# A minibinder for tRNA (cytidine(34)-2'-O)-methyltransferase

The target was tRNA (cytidine(34)-2'-O)-methyltransferase from Alphaproteobacteria.

Target sequence: MNLAIFEPDIPQNTGAMIRICTCFNINLDIIHPASFAMTEKSMARVAMDYKEHINLNEFDNWEHYIKSRKGRKILLSTMGRTNHYDIKFKDSDNLIVGRESAGVPQYVHEQSDHVIRIPMNEKSRSLNVAVSSAIVISEAHRQLKLF

Starting binder: EPELSEAQEYAVASYAFDAYEHPSPQARERFADAMRYFGVSEERSRRLLERWGPRYRASLERARARD

In silico complex, binder last:
């Protein structure tokens, strides 16, 4: 199972997702452009300790990513109509999360095989993107008996 | 949600670990979000950290040691 971050815009959240991917043994894909530098030097204090020790892959843009990864594309979005616990996860799945501030553009929605959501009370604030990814990863690992 | 899978407990514990070991406003916000979503108190989160924290730390240390 892979996690992909579409055009990351908050380095601290990217660092948190790197740590979760390390600890759940998930491959991490970065779909550029990030709004911050994704170099070893620029990430040294947040992700450098873990970037050198995880399977992290970088893709130039969405088109490069979609052509390179063959498993199902499962977009996590508040606009999804399927609850995250109602999808039957596969080990080959690619979970995609959007930008913290702006989510993903429509073409990402249209080219995803499934769009899932985490059901929330309508009064609740949106979850942090790193927390949202961990919720879905933990459900997928529960289903696949990988934990 | 009173009952969590072990994977869900581990996710909560990971955010507790980050908030206590590497405190920052962002780490605390993520931990608060995790507690709110899973319906766990800070007291329960500390117990989950005691249970799963050693595994979380070991995973991070193994990742570092692979180089």
């Amino acid at each position: 199972m892979n996690l992909a971050i579409f055009e990351p815009d908050i380095p601290q959240n990217t660092g948190a997702m790197i740590r979760i991917c390390t600890c759940f043994n998930i491959n991490l894909d970065i779909i550029h452009p990030a709004s911050f530098a994704m170099t070893e030097k620029s990430m040294a204090r947040v992700a450098m300790d873990y970037k050198e020790h995880i399977n992290l892959n970088e893709f130039d843009n969405w088109e490069h990513y979609i052509k390179s990864r063959k498993g199902r594309k499962i977009l996590l979005s508040t606009m999804g109509r399927t609850n995250h616990y109602d999808i039957k996860f596969k080990d080959s799945d690619n979970l995609i999360v959007g930008r913290e501030s702006a989510g993903v553009p429509q073409y990402v929605h249209e080219q995803s095989d499934h769009v899932i959501r985490i059901p929330m009370n309508e009064k609740s604030r949106s979850l942090n993107v790193a927390v949202s990814s961990a919720i879905v990863i933990s459900e997928a690992h529960r289903q696949l008996k990988l934990f | 949600e009173p009952e969590l899978s072990e994977a869900q407990e581990y996710a909560v514990a990971s955010y507790a670990f980050d908030a206590y070991e590497h405190p920052s406003p962002q780490a605390r916000e993520r931990f608060a979000d995790a507690m709110r979503y899973f319906g766990v108190s800070e007291e329960r989160s500390r117990r989950l950290l005691e249970r799963w924290g050693p595994r979380y730390r070991a995973s991070l240390e193994r990742a570092r040691a692979r180089d």

Every structure and change in binding described here was predicted by computer, and none was measured.

## Helix 1 and the surface from target C23 to F147

When E6D+A11E+D67E was applied to the starting binder, predicted binding went down sharply, and no reliable pose remained. Binder E6 had rested on target F147, and D67 had sat near the like-charged target E52. Binder A11 had just grazed target F24, A134 and S138, so a glutamate there may have pushed bulk and charge into a tight, largely nonpolar space.

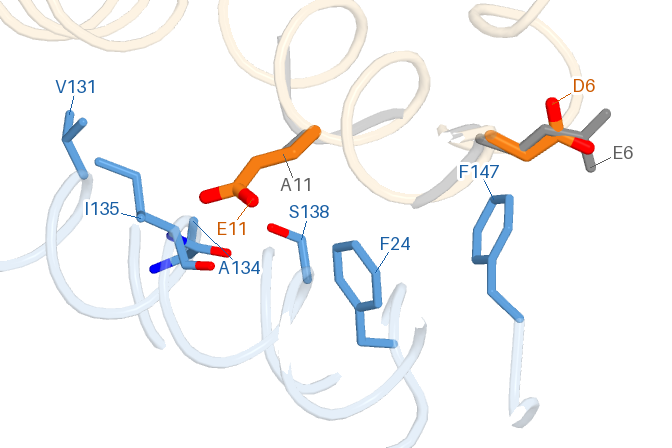
A11E and E6D, laid onto the earlier pose near target F24, A134, S138 and F147, with old side chains gray, new ones orange and target residues blue. Here and below, any dashes link polar atoms that lie close in one sampled model; the description keeps to bonds found in a majority of the models.

For the S14L+H22N+Y56L variant, the interface was predicted to bind better, and this became the running best. Binder S14 had only brushed target I20, whereas leucine packed against both I20 and C23, plausibly a better match for that greasy patch. Binder N22 picked up target M48, and L56 kept the tyrosine's contact with target C23. Elsewhere, binder Y10 gained a hydrogen bond to the C23 backbone, while binder Y15 lost I20. No single swap could claim the gain.

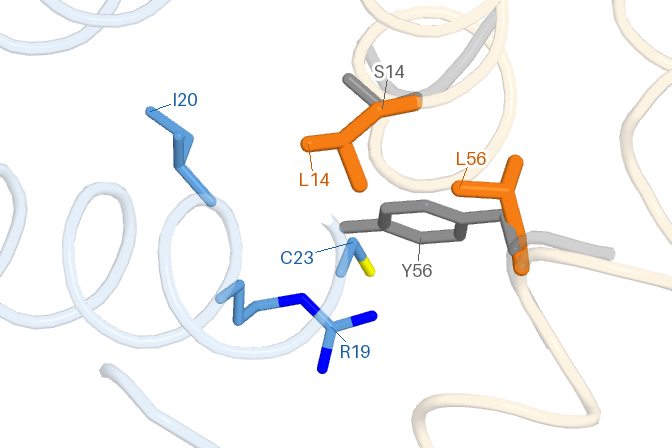
S14L and Y56L beside target R19, I20 and C23.

## Helix 2 and the surface around target V131

R30W+F38E+S59I in the binding region strongly disfavored predicted binding and left the binder without a dependable placement. Binder R30 had lain against target A16, N128 and V131, where a rigid tryptophan might not fit. Binder F38 had covered target I135, a poor partner for glutamate, while S59 had made only glancing contact with target T22 and C23.

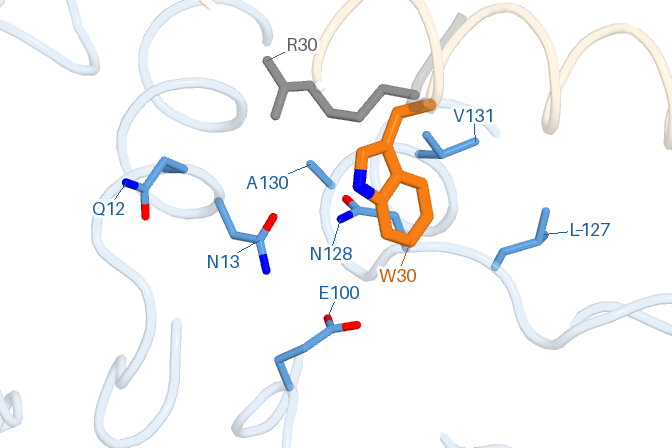
R30W, laid onto the earlier pose near target N13, N128 and V131.

The way I saw it, A7L+D33N+Y37E was a large loss for predicted binding, again with no trustworthy pose. Binder Y37 had nestled among target I118, M120, L127 and I135, and I suspected the cost of trading its ring for a charge there. But leucine might also have crowded binder A7's spot against target S138 and F147, and asparagine might have weakened binder D33's hydrogen bond to the target N128 backbone.

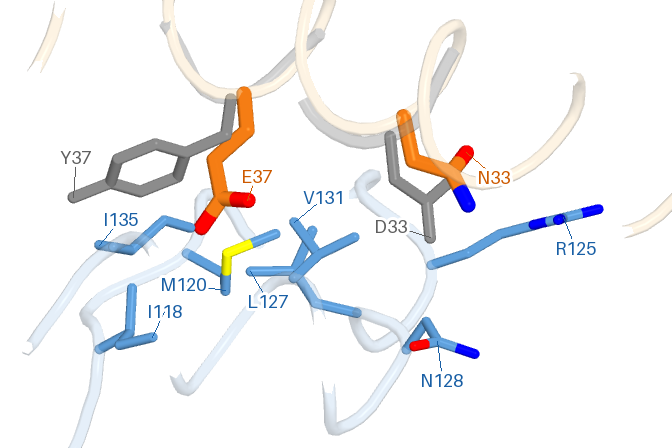
Y37E and D33N, laid onto the earlier pose near target I118, M120, L127, N128 and I135.

With A7E+Y10D+R30L applied, predicted binding fell steeply, and the binder found no settled position. Binder Y10 had packed against target C23, F24 and F147 besides making its hydrogen bond, and a short, charged aspartate could hardly cover that surface. The variant also put a charge at binder A7, beside F147, and shortened the side chain at binder R30.

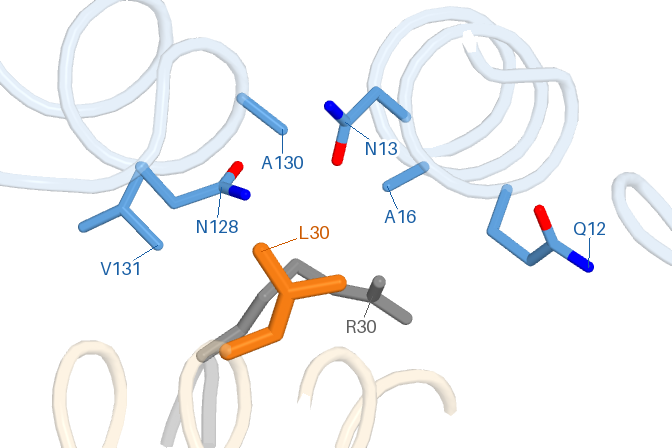
R30L near target A16, N128 and V131.

The Y15D+N22H+Q26G variant was predicted to bind far worse, with its pose left uncertain. Binder Y15 had packed against target V131 and A134 and hydrogen-bonded to the backbone of A130 and V131. Aspartate may have brought an unwelcome charge to that spot. The other swaps replaced binder N22, which had touched target M48, and Q26, which had touched target Q12.

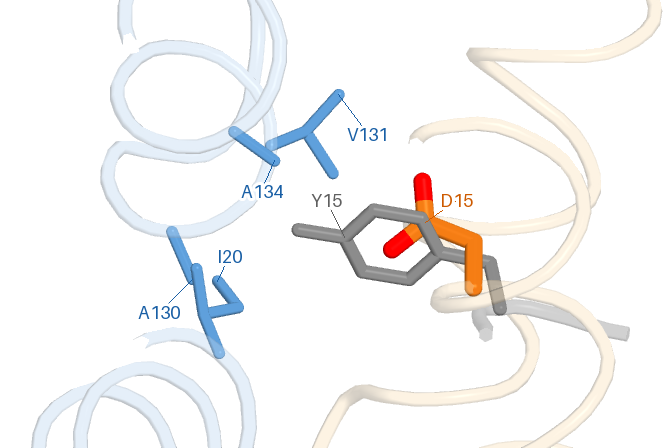
Y15D, laid onto the earlier pose near target I20, A130, V131 and A134.

## Charged and polar positions across the interface

D18N+E29D+R66M weighed heavily against predicted binding, and no convincing complex emerged. Binder D18 had formed a salt bridge with target R19, which neutral asparagine could not preserve. That seemed a likely cost, since binder E29 had no stable contact, although binder R66 had leaned on target I54.

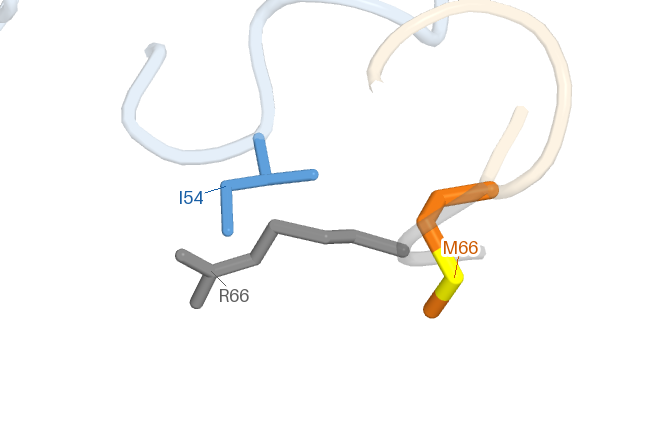
R66M, laid onto the earlier pose beside target I54.

As I read the prediction, R30K+Y37R+R66E was a major loss for binding, with no reliable pose to inspect. Arginine at binder 37, like glutamate before it, offered a charge to the hydrophobic cluster around target M120 and L127, suggesting that neither sign suited it. Lysine kept the charge of binder R30 but not its flat guanidinium tip, and R66E reversed the charge beside target I54.

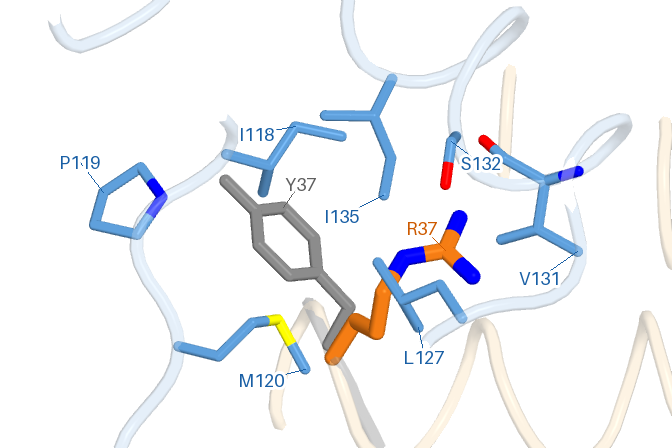
Y37R, laid onto the earlier pose among target I118, M120, L127 and I135.

When S5T+Y15N+P25E was applied, predicted binding went up, and the variant became the running best. Binder T5 kept the serine's contact with target R142, and position 25 made no lasting contact before or after. Binder N15 gave up the tyrosine's hydrogen bonds and only skimmed target V131. Elsewhere, binder S59 settled against target C23, and binder R30 moved near the like-charged target R19.

These contacts did not explain the gain. They did show that the tyrosine was dispensable, so its removal alone was an unlikely reason for the earlier Y15D variant's loss.

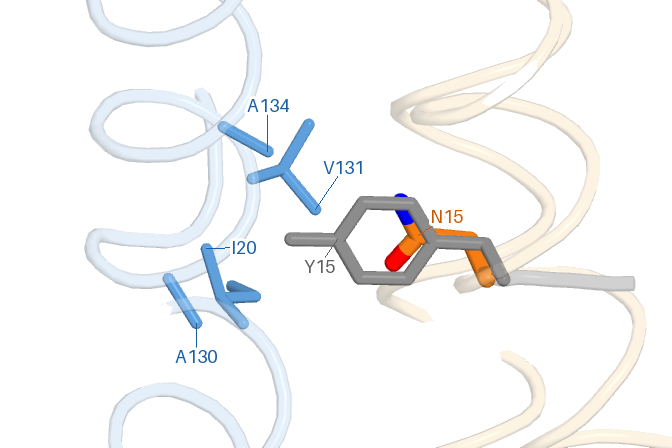
Y15N near target I20, A130, V131 and A134.

For the L14K+R36Y+R64M variant, the interface was predicted to bind much worse and had no well-defined arrangement. Binder L14 had been packing against target I20, C23 and F24, where lysine's charge was probably costly to bury. Binder R36 had been near the like-charged target R125, and R64 had hardly reached target E52. Any relief from removing the repulsion with R125 did not rescue the combination.

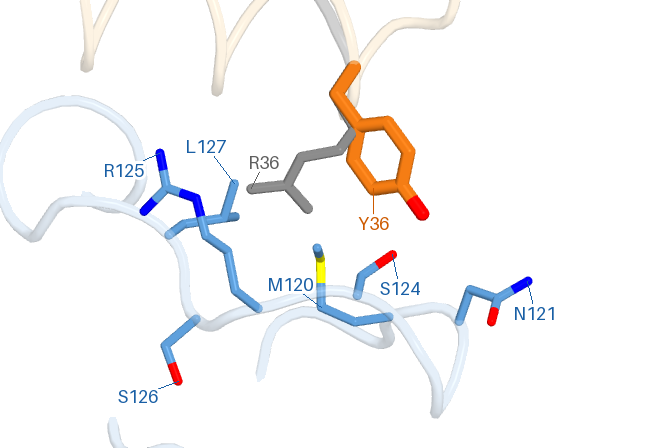
R36Y, laid onto the earlier pose near target S124, R125, S126 and L127.

## Helix 3 and its neighbors

Y10A+R30M+R55E strongly disfavored binding in the prediction, which yielded no credible pose. Alanine removed the ring and hydroxyl that binder Y10 had presented to target C23, F24 and F147. Binder R55 had also rested on F147, so two swaps disturbed the same patch. Methionine at binder 30 kept a long chain but lacked arginine's polar tip.

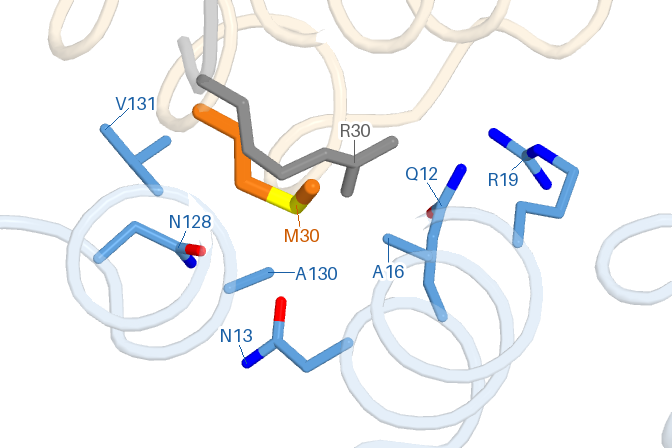
R30M near target A16, R19, N128 and V131.

To my eye, A7S+E29D+L60A was a non-event for predicted binding, and the running best stayed as it was. Binder S7 kept alanine's packing against target S138 and F147 and added a hydrogen bond to the S138 backbone. Binder D29 lost a faint touch on target R125, and A60 gave up leucine's contacts with target T22 and C23. Gains and losses may have canceled, or each may have been small. Position 7 seemed to have room for a small polar group.

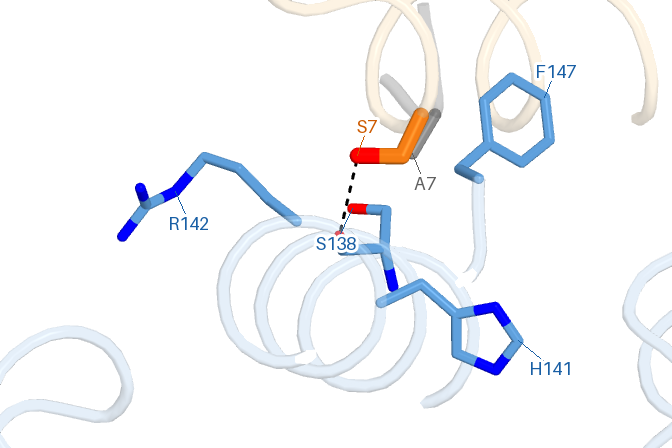
A7S beside target S138, H141, R142 and F147.

Once R30M+R55K+L60S was applied, predicted binding dropped a long way, and the binder's placement became unreliable. Binder L60 had packed against target T22 and C23, but alanine had just been tolerated there, so shrinking it was a weak explanation. I looked more to binder R30, against target A16, N128 and V131, or binder R55, against target F147.

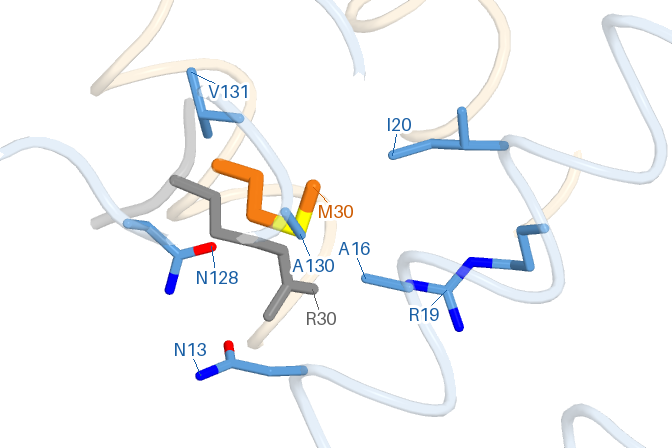
R30M near target N13, A16, N128 and V131.

The R30Q+A63I+R66S variant was also predicted to bind far worse, though it kept a readable pose. Binder Q30 hydrogen-bonded to target N13 and N128, still packed against N128 and V131, and no longer faced repulsion from target R19, but it lost A16. Binder I63 packed against target T22 and H53, where alanine had only grazed T22 and E52, and S66 lost a slight touch on target I54. The new contacts looked attractive and did not account for so large a drop.

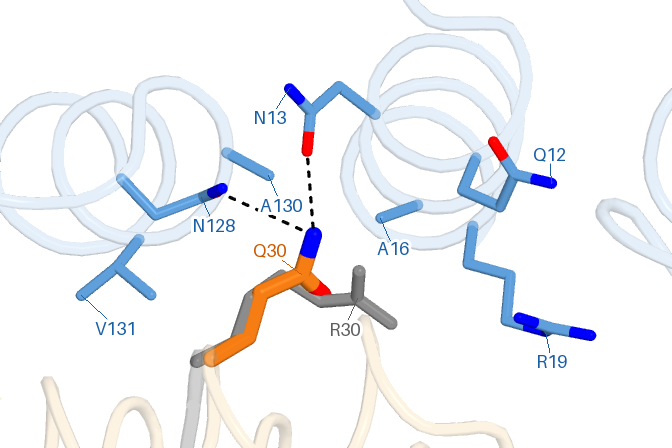
R30Q near target N13, A16, R19, N128 and V131.

## The loop facing target Q12

F17I+Q26S+R55I worked strongly against predicted binding. Binder position 17 had no consistent target contact with either side chain, and S26 touched target Q12 as glutamine had. The visible loss was at binder 55, where isoleucine no longer reached target F147. Arginine's length may have mattered there, although replacing F17 could also have disturbed the binder's own packing.

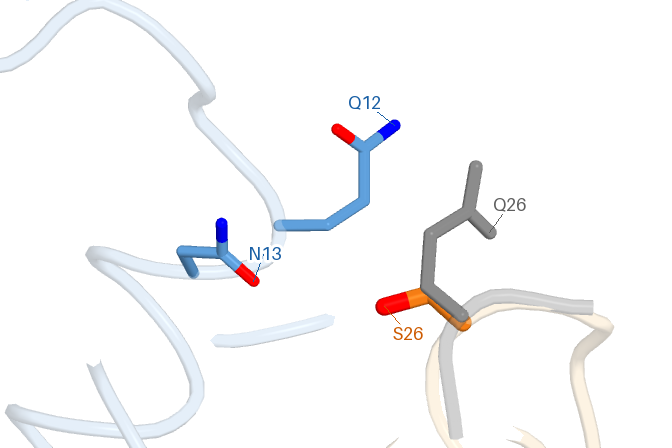
Q26S beside target Q12 and N13.

The way I saw it, F17Y+S24G+Q26G was a gain for predicted binding, and it became the running best. Binder Y17 lightly touched target R19 and M48, while position 24 stayed clear of the target. Binder G26 gave up target Q12, but the neighboring E25 now packed against it and formed a hydrogen bond. Perhaps the glycines let the loop turn that glutamate toward Q12. Binder L56, meanwhile, lost target C23. Q26G had also appeared in a variant that fared badly, so I could not credit it alone.

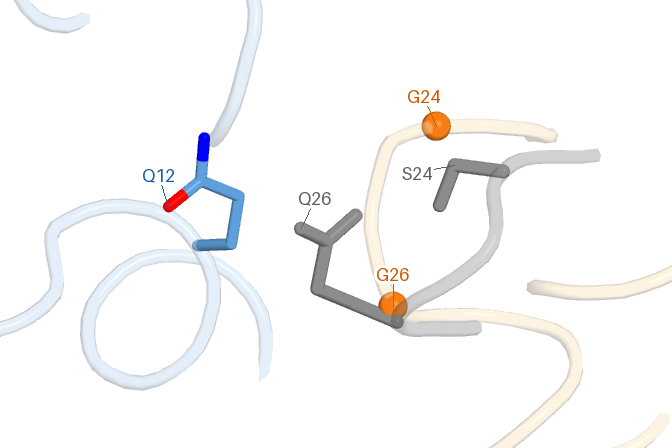
Q26G and S24G near target Q12.

## What the predictions favored

The best design overall carried S5T+S14L+Y15N+F17Y+H22N+S24G+P25E+Q26G+Y56L. It was predicted to bind far better than the starting binder, with a confidently modelled interface.

Final binder: EPELTEAQEYAVALNAYDAYENPGEGARERFADAMRYFGVSEERSRRLLERWGPRLRASLERARARD

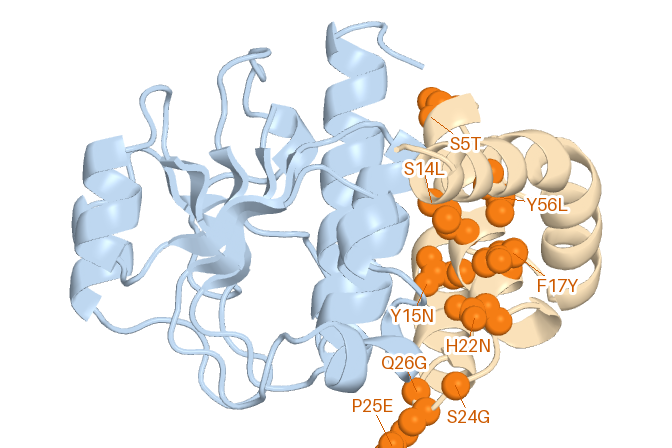
The final complex, with the target pale blue, the binder pale orange and side chains that differ from the start as orange spheres.

Since swaps always came in groups, the preferences at single positions remained inferences. The predictions favored nonpolar cover for two target patches. Around target C23, F24 and F147, that meant an aromatic at binder 10 and a leucine at 14, with a small residue at 7 and W52 and R55 against F147. Around target I118, M120, L127 and I135, it meant the rings of binder Y37 and F38.

Among polar contacts, they favored keeping binder D18's salt bridge with target R19 and D33's hydrogen bond to the target N128 backbone, with binder E25 reaching target Q12 from a glycine-rich loop. Every variant that replaced binder R30 or R55 was predicted to bind far worse, so both arginines were worth keeping, even with R30 near a like charge. Binder 15 and 60 could accept smaller neutral side chains.

The things to avoid, on these predictions, were bulk at binder 7, loss of the ring at 10, and charge at 7, 10, 11, 14, 15, 37 or 38, where the binder faced largely nonpolar target surface.